# Reshaping a nanobody against CbpM

The surface this nanobody comes to cover on CbpM, a chaperone modulator from Bacteroidota, is mostly helical, with a short piece of strand near the N-terminus. It mixes acidic and basic side chains with nonpolar ones.

Target sequence: MNQDELVALKILCTHYEVDMSFFSRLHELDLIEIYTEKQVDYVHRDKVGDIERMIRLHMELDINHEGIDTIFNLLDKIDRLESEVTSMRNKLRRYEEDL

Starting nanobody: QVKLEESGGGSVQAGGSLRLSCAASGHTEDADEWGWFRQVPGKEREGVARIYISIGLPWYADSVRDRFTISQDNAKNTVYLQMNSLKLEDTAIYYCTLPLYRGLSLRGRYDVWGQGTQVTVSS

The two are predicted to dock like this:
Amino acid sequence: MNQDELVALKILCTHYEVDMSFFSRLHELDLIEIYTEKQVDYVHRDKVGDIERMIRLHMELDINHEGIDTIFNLLDKIDRLESEVTSMRNKLRRYEEDL
Amino acid sequence: QVKLEESGGGSVQAGGSLRLSCAASGHTEDADEWGWFRQVPGKEREGVARIYISIGLPWYADSVRDRFTISQDNAKNTVYLQMNSLKLEDTAIYYCTLPLYRGLSLRGRYDVWGQGTQVTVSS
Repeated sequence: MNQDELVALKILCTHYEVDMSFFSRLHELDLIEIYTEKQVDYVHRDKVGDIERMIRLHMELDINHEGIDTIFNLLDKIDRLESEVTSMRNKLRRYEEDL
Repeated sequence: QVKLEESGGGSVQAGGSLRLSCAASGHTEDADEWGWFRQVPGKEREGVARIYISIGLPWYADSVRDRFTISQDNAKNTVYLQMNSLKLEDTAIYYCTLPLYRGLSLRGRYDVWGQGTQVTVSS
């Protein structure tokens, strides 16, 4: 059940030719969650897309771990601001309709 | 923009086999994962199989594990579903899907779906 949702990190290491240390550093920055079961390191299948994007930033653009952390924190901030704008628009529309 | 075209459905006796195909037209460079879903009339769609495009990592629902095989041909932008040892309960409309993402943000996700192809398994 939970094992069907997990992907061994070695698969990504082999495919992208990156060391396990790359993922350990992402984990230390709280960018990814790593699960250890029977001495094998896994990530959740649903997070593979984000992890592949982090690998692409590193391999294609030579962005280090701190740069990746900064990028994803900025993306989170954009999401929060967009949510606030949507909320404010909804409140303004209700106010205008009450008149 | 991206369109999915399914083929390979039809009628088959229980125990038989069918191979579904789904070809994408358009720009799919930001796609992560092909999916096959199925729907029995009156029920919600359920996931059948998925495959990550980059690493070829398959996933299967328990009900089809060891009977169905998902595969891809990246040069043709095509995903396949080989369905073996078909059972009556496999009768459904089968859909392919291709979630697309804009750049690095998951907020730019949108799902492209095929029109569906009928698979009918008879005794």

All structures and binding outcomes here are computed, not measured. Numbering runs sequentially along each chain. Changed residues belong to the nanobody, and the partners they contact belong to the target. Each variant is built on and compared with the working design, the best so far.

## Pro58Ala + Gly103Leu

The starting design has no reliable pose, so Pro58 in CDR2 and Gly103 in CDR3 have no assignable partners. Predicted binding deteriorates. The variant is also unplaced, leaving no contacts to explain why.

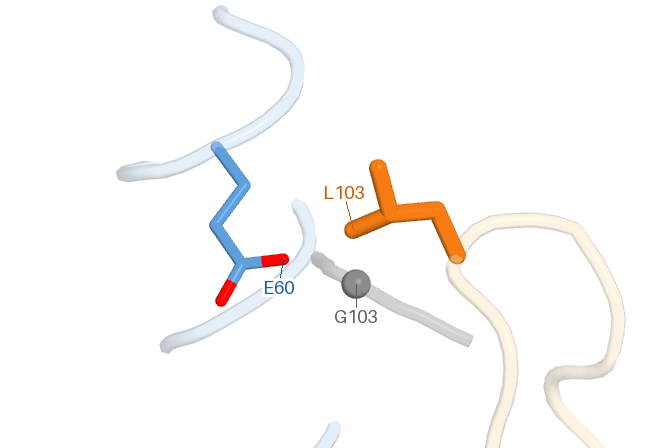
Gly103Leu with target Glu60, the old binder laid onto the new pose; old side chains are gray, new ones orange and target residues blue. In every panel, a dashed line is a polar contact in that particular model; the discussion ignores those that don't recur across predictions.

## Tyr52Arg + Ser54Leu

These CDR2 residues likewise have no known partners. With a positive charge at 52 and a nonpolar group at 54, predicted binding stays level, and the pose remains uncertain.

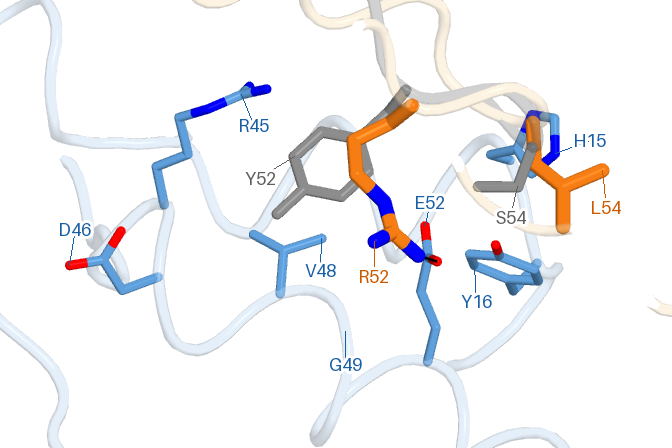
Tyr52Arg + Ser54Leu with target His15, Arg45, Val48 and Glu52.

## Arg50Gly + Tyr101His

Two large side chains with no defined contacts shrink, one in CDR2 and one in CDR3. Predicted affinity declines, again without a pose to interpret.

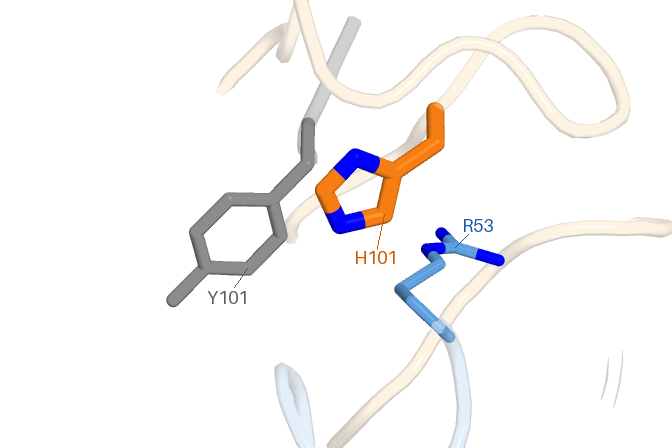
Tyr101His with target Arg53.

## Tyr52Leu + Leu104Arg

Neither Tyr52 nor CDR3's Leu104 has an established partner. The modelled complex strengthens, and this becomes the working design. A credible pose appears, with Leu52 against Arg45 and Val48, while Arg104 finds no lasting contact. Leucine plausibly suits valine and the hydrocarbon stem of arginine, though neither change is tested alone.

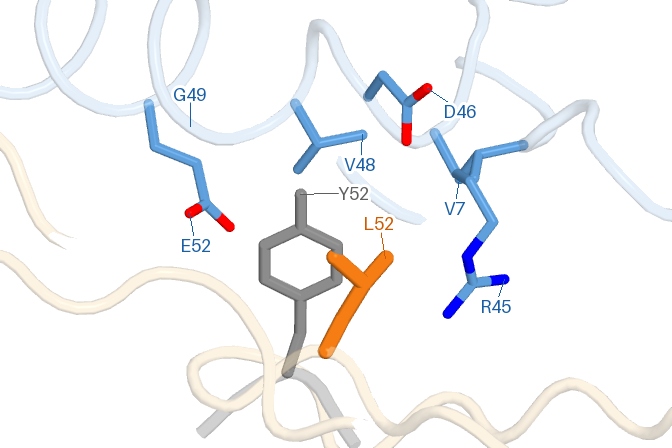
Tyr52Leu with target Arg45, Val48 and their neighbors.

## Asp32Glu + Arg50Leu + Ser105Gln

Asp32 in CDR1 touches Gly49 and forms a salt bridge with Arg53. Arg50 lies against the like-charged Arg45, and Ser105 hydrogen-bonds to Asp79. The variant is predicted to be a weaker binder. Its pose becomes uncertain, so removing an apparent repulsion is not enough in this combination.

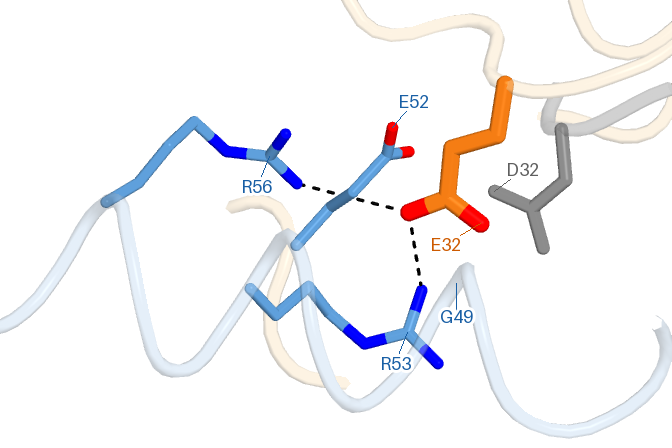
Asp32Glu with target Gly49, Glu52, Arg53 and Arg56.

## Leu52Tyr + Leu106Gln

Leu52 rests on Arg45 and Val48, and CDR3's Leu106 on Arg53, Phe72 and Leu75. Predicted binding deteriorates sharply, and no dependable pose remains. Tyrosine may be too bulky for the first patch, and glutamine too polar for the second.

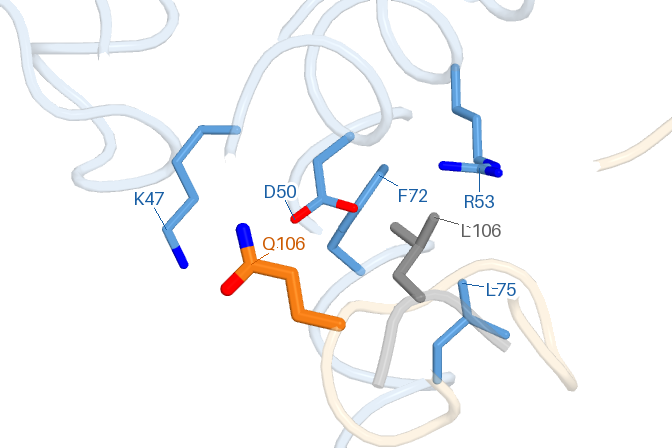
Leu106Gln with target Arg53, Phe72 and Leu75, the variant laid onto the earlier pose.

## Ile55Arg + Leu57Ala + Arg107Trp

In CDR2, Ile55 touches His15, while Leu57 touches Val7 and makes a backbone hydrogen bond to Arg45. CDR3's Arg107 pairs with Asp76. Predicted binding drops steeply, and the placement is lost. Giving up two nonpolar contacts and a salt bridge together could account for that.

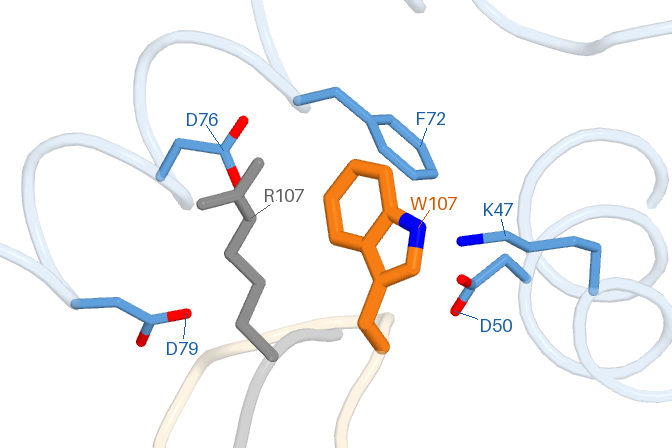
Arg107Trp with target Asp50, Phe72, Asp76 and Asp79.

## Pro58Asp + Leu106Asn

Pro58 only grazes Arg45, whereas Leu106 sits against Arg53, Phe72 and Leu75. Predicted affinity declines greatly, with no trustworthy pose. This second amide at 106 suggests the patch prefers hydrocarbon, although losing proline could also alter CDR2.

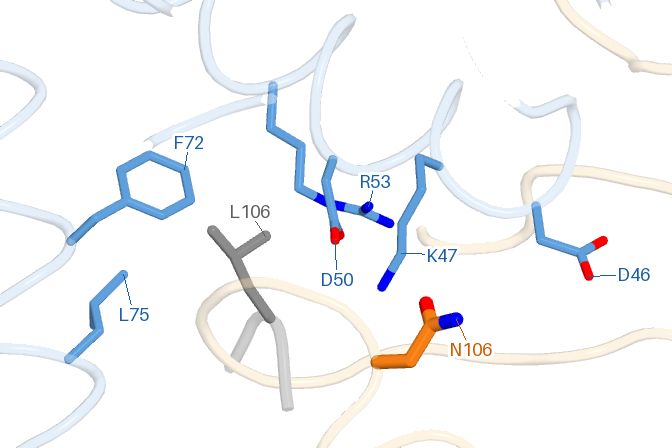
Leu106Asn with target Arg53, Phe72 and Leu75, the variant laid onto the earlier pose.

## Leu52Lys + Ile55Asn

Leu52 covers Arg45 and Val48, and Ile55 leans on His15. The modelled complex weakens severely and loses its defined arrangement. Both replacements are polar, and lysine would probably bring a positive charge close to Arg45.

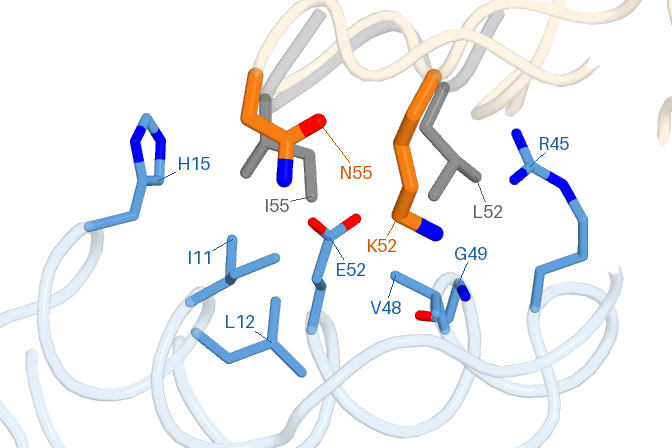
Leu52Lys + Ile55Asn with target His15, Arg45 and Val48, the variant laid onto the earlier pose.

## Asp32Glu + Tyr101Pro

Asp32 touches Gly49 and pairs with Arg53, which Tyr101 also contacts. The variant is predicted to bind neither more tightly nor more weakly, so it is not kept. Glu32 preserves both contacts, while Pro101 has no stable partner. The nanobody's Asp30 loses a backbone hydrogen bond to Arg53, and its Arg109 approaches that positive charge. The tyrosine contact seems dispensable.

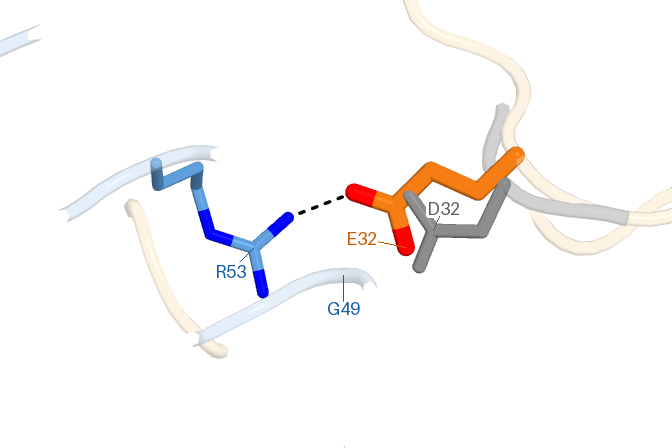
Asp32Glu with target Gly49 and Arg53.

## Ile55Ala + Arg107Ser

Ile55 lies on His15, and Arg107 forms a salt bridge with Asp76. Predicted binding deteriorates badly, leaving no reliable pose. The short replacements probably cannot reach those partners, and serine offers no countercharge.

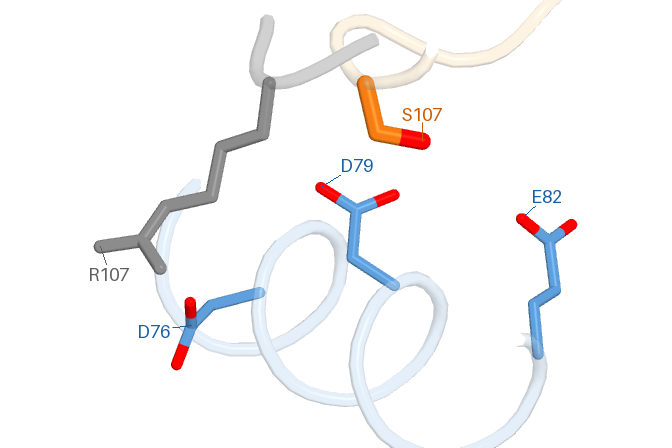
Arg107Ser with target Asp76, Asp79 and Glu82, the variant laid onto the earlier pose.

## Ser54Asn + Tyr101Pro

Ser54 hydrogen-bonds to Glu52 and, through the backbone, to His15. Tyr101 touches Arg53. Predicted binding rises greatly, making this the working design. Asn54 keeps both bonds and also packs against Glu52, while the nanobody's Ile55 reaches Tyr16. Pro101 again has no stable partner. Since proline appeared in a neutral pair earlier, asparagine is the likelier contributor, perhaps by filling the site better.

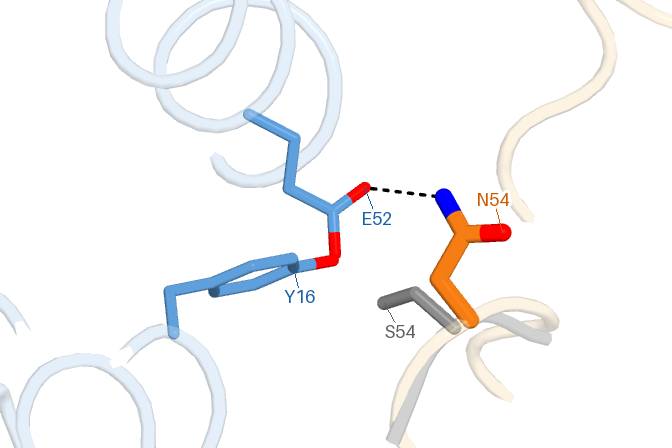
Ser54Asn with target Tyr16 and Glu52.

## Asp32Glu + Trp59Thr

Asp32 touches Gly49 and pairs with Arg53 near the like-charged Glu52. Trp59 in CDR2 lies across Asp4 and Arg45. Predicted affinity declines sharply. Thr59 keeps both partners and adds a hydrogen bond to Arg45, but offers much less surface. Glu32 loses the salt bridge it held earlier, and the nanobody's Arg107 leaves Phe72. Any of these losses may matter.

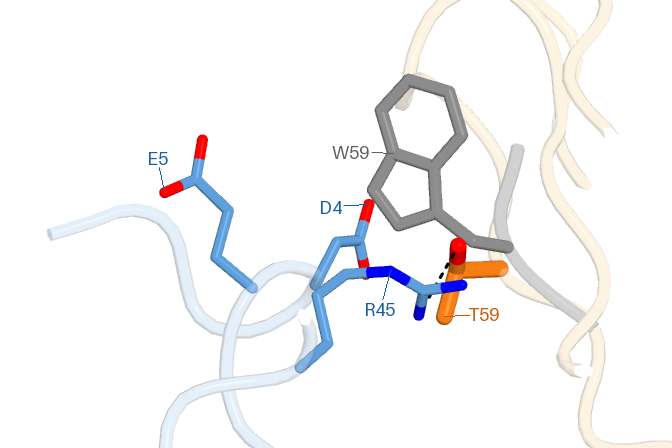
Trp59Thr with target Asp4, Glu5 and Arg45.

## Leu52Tyr + Asn54Ser

Leu52 contacts Arg45 and Val48, and Asn54 bonds to His15 and Glu52. With both starting residues restored, the modelled complex weakens greatly and the pose is lost. Ser54 has supported a pose before, which casts more suspicion on tyrosine.

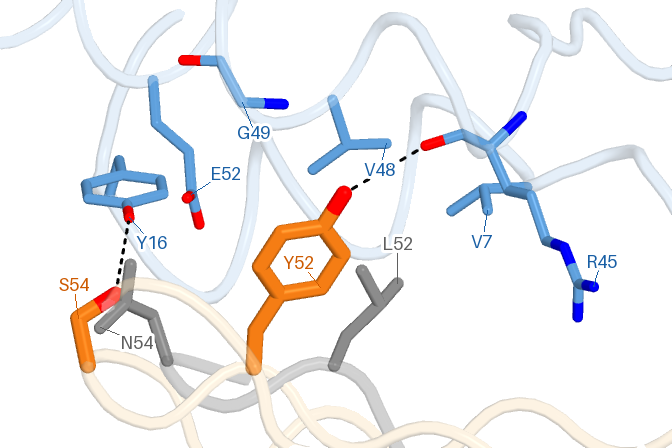
Leu52Tyr + Asn54Ser with target Tyr16, Arg45, Val48 and Glu52.

## Pro58Thr + Arg107Ile

Pro58 brushes Arg45, while Arg107 rests on Phe72 and pairs with Asp76. The variant is predicted to be a much weaker binder. Thr58 has no lasting contact, and Ile107 only skims Asp50. The missing salt bridge is a likely cause, though loop shape may also change.

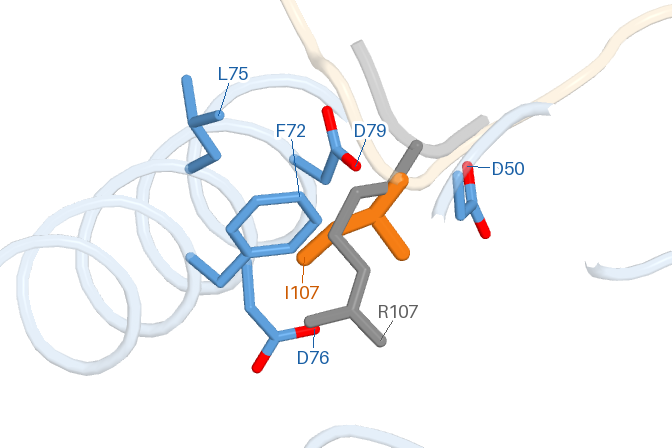
Arg107Ile with target Asp50, Phe72, Leu75 and Asp76.

## Asn54Ser + Leu106Ile

Asn54 engages His15 and Glu52. Leu106 touches Arg53 and Leu75, with a backbone hydrogen bond to Arg53. Predicted binding deteriorates. Ser54 keeps only its Glu52 bond, and Ile106 contacts Phe72 and Leu75 but not Arg53. Losing backbone bonds in both loops may loosen the fit.

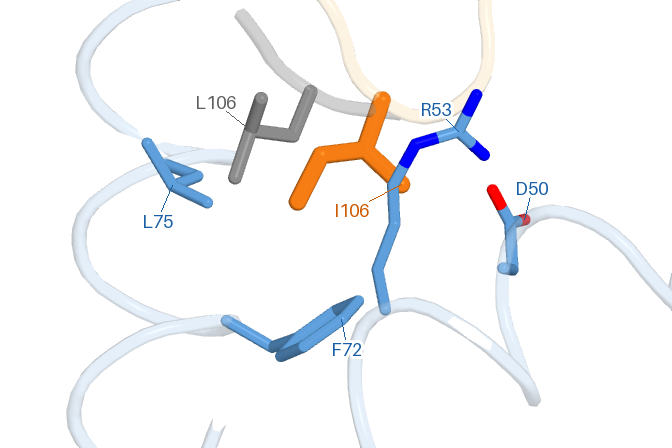
Leu106Ile with target Asp50, Arg53, Phe72 and Leu75.

## Leu52Gln + Asn54Thr

Leu52 sits on Arg45 and Val48, and Asn54 bonds to His15 and Glu52. Predicted binding drops steeply, with no credible pose. Glutamine may be too polar beside valine, and branched threonine may not reproduce asparagine's geometry.

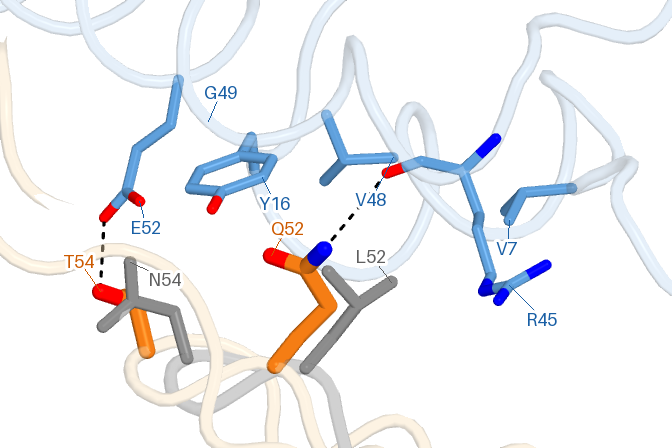
Leu52Gln + Asn54Thr with target Tyr16, Arg45, Val48 and Glu52.

## Asp30Asn + Leu57Phe + Leu106Ile

Asp30 in CDR1 grazes Arg53. Leu57 touches Val7 and bonds through the backbone to Arg45, and Leu106 contacts Arg53 and Leu75. Predicted affinity improves, and all three changes join the working design. Asn30 has no stable partner, and Ile106 keeps leucine's contacts. Phe57 retains its predecessor's and adds Asp4 and Ile11, while framework residues Tyr60 and Asp62 gain hydrogen bonds to Asp4 and Asn2, respectively. The ring's wider coverage is a plausible but unisolated cause.

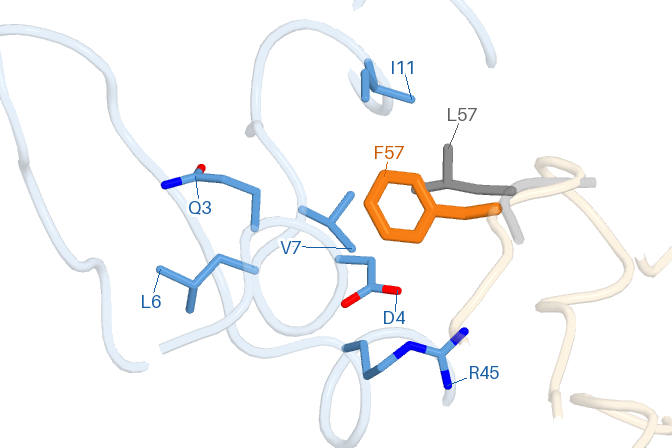
Leu57Phe with target Asp4, Val7, Ile11 and Arg45.

## Asn54Ser + Ile106Val

Asn54 holds His15 and Glu52, and Ile106 holds Arg53 and Leu75. The modelled complex weakens. Ser54 retains only its Glu52 bond and Val106 only its Leu75 contact, so both backbone bonds disappear. The shorter side chains probably fill their sites less well.

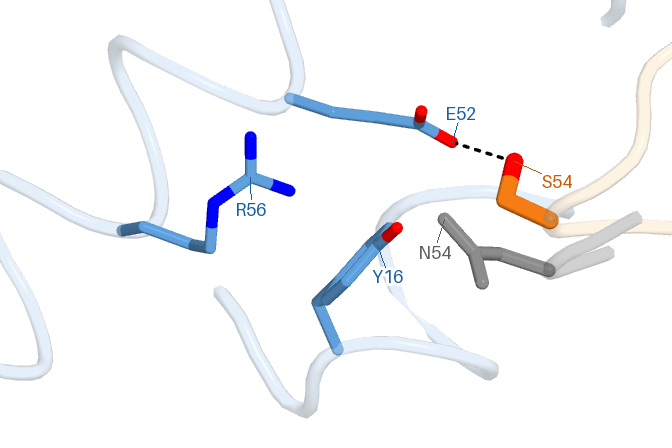
Asn54Ser with target Tyr16, Glu52 and Arg56.

## What CbpM wants from a binder

The best design carries Asp30Asn + Tyr52Leu + Ser54Asn + Leu57Phe + Tyr101Pro + Leu104Arg + Leu106Ile. It has a confident pose and far better predicted binding than the start.

Final nanobody: QVKLEESGGGSVQAGGSLRLSCAASGHTENADEWGWFRQVPGKEREGVARILINIGFPWYADSVRDRFTISQDNAKNTVYLQMNSLKLEDTAIYYCTLPLPRGRSIRGRYDVWGQGTQVTVSS

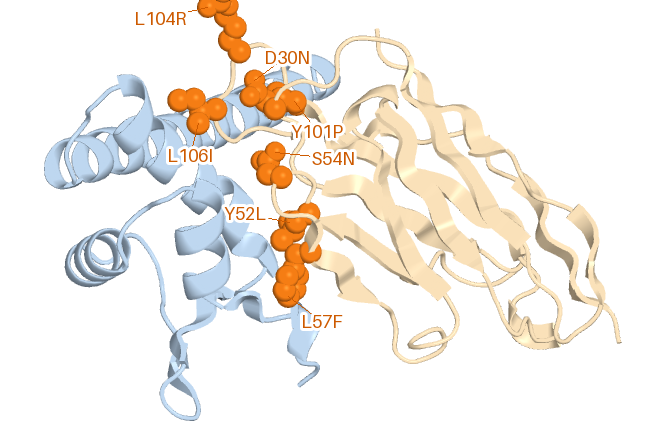
The final complex, with the target pale blue, the binder pale orange and changed side chains as orange spheres.

The predictions favor a largely nonpolar CDR2: Leu52 on the target's Arg45 and Val48, Ile55 on Leu12 and His15, Phe57 on Val7 and Ile11, and Trp59 across Asp4 and Arg45. Among them, Asn54 supplies hydrogen bonds to His15 and Glu52.

In CDR3, they favor leucine or isoleucine at 106, against Arg53 and Leu75, and arginine at 107, which pairs with Asp50 and Asp76 while lying on Phe72 and Leu75. Further salt bridges join the nanobody's Asp32 to Arg53, Glu33 to Arg45 and Arg65 to Asp4. Positions 30, 101 and 104 end with no steady contact.

Since changes always come in groups, the warnings are inferences. The predictions disfavor tyrosine or polar residues at 52, amides at 106, smaller side chains at 54, 55 and 59, and giving up the positive charge at 107.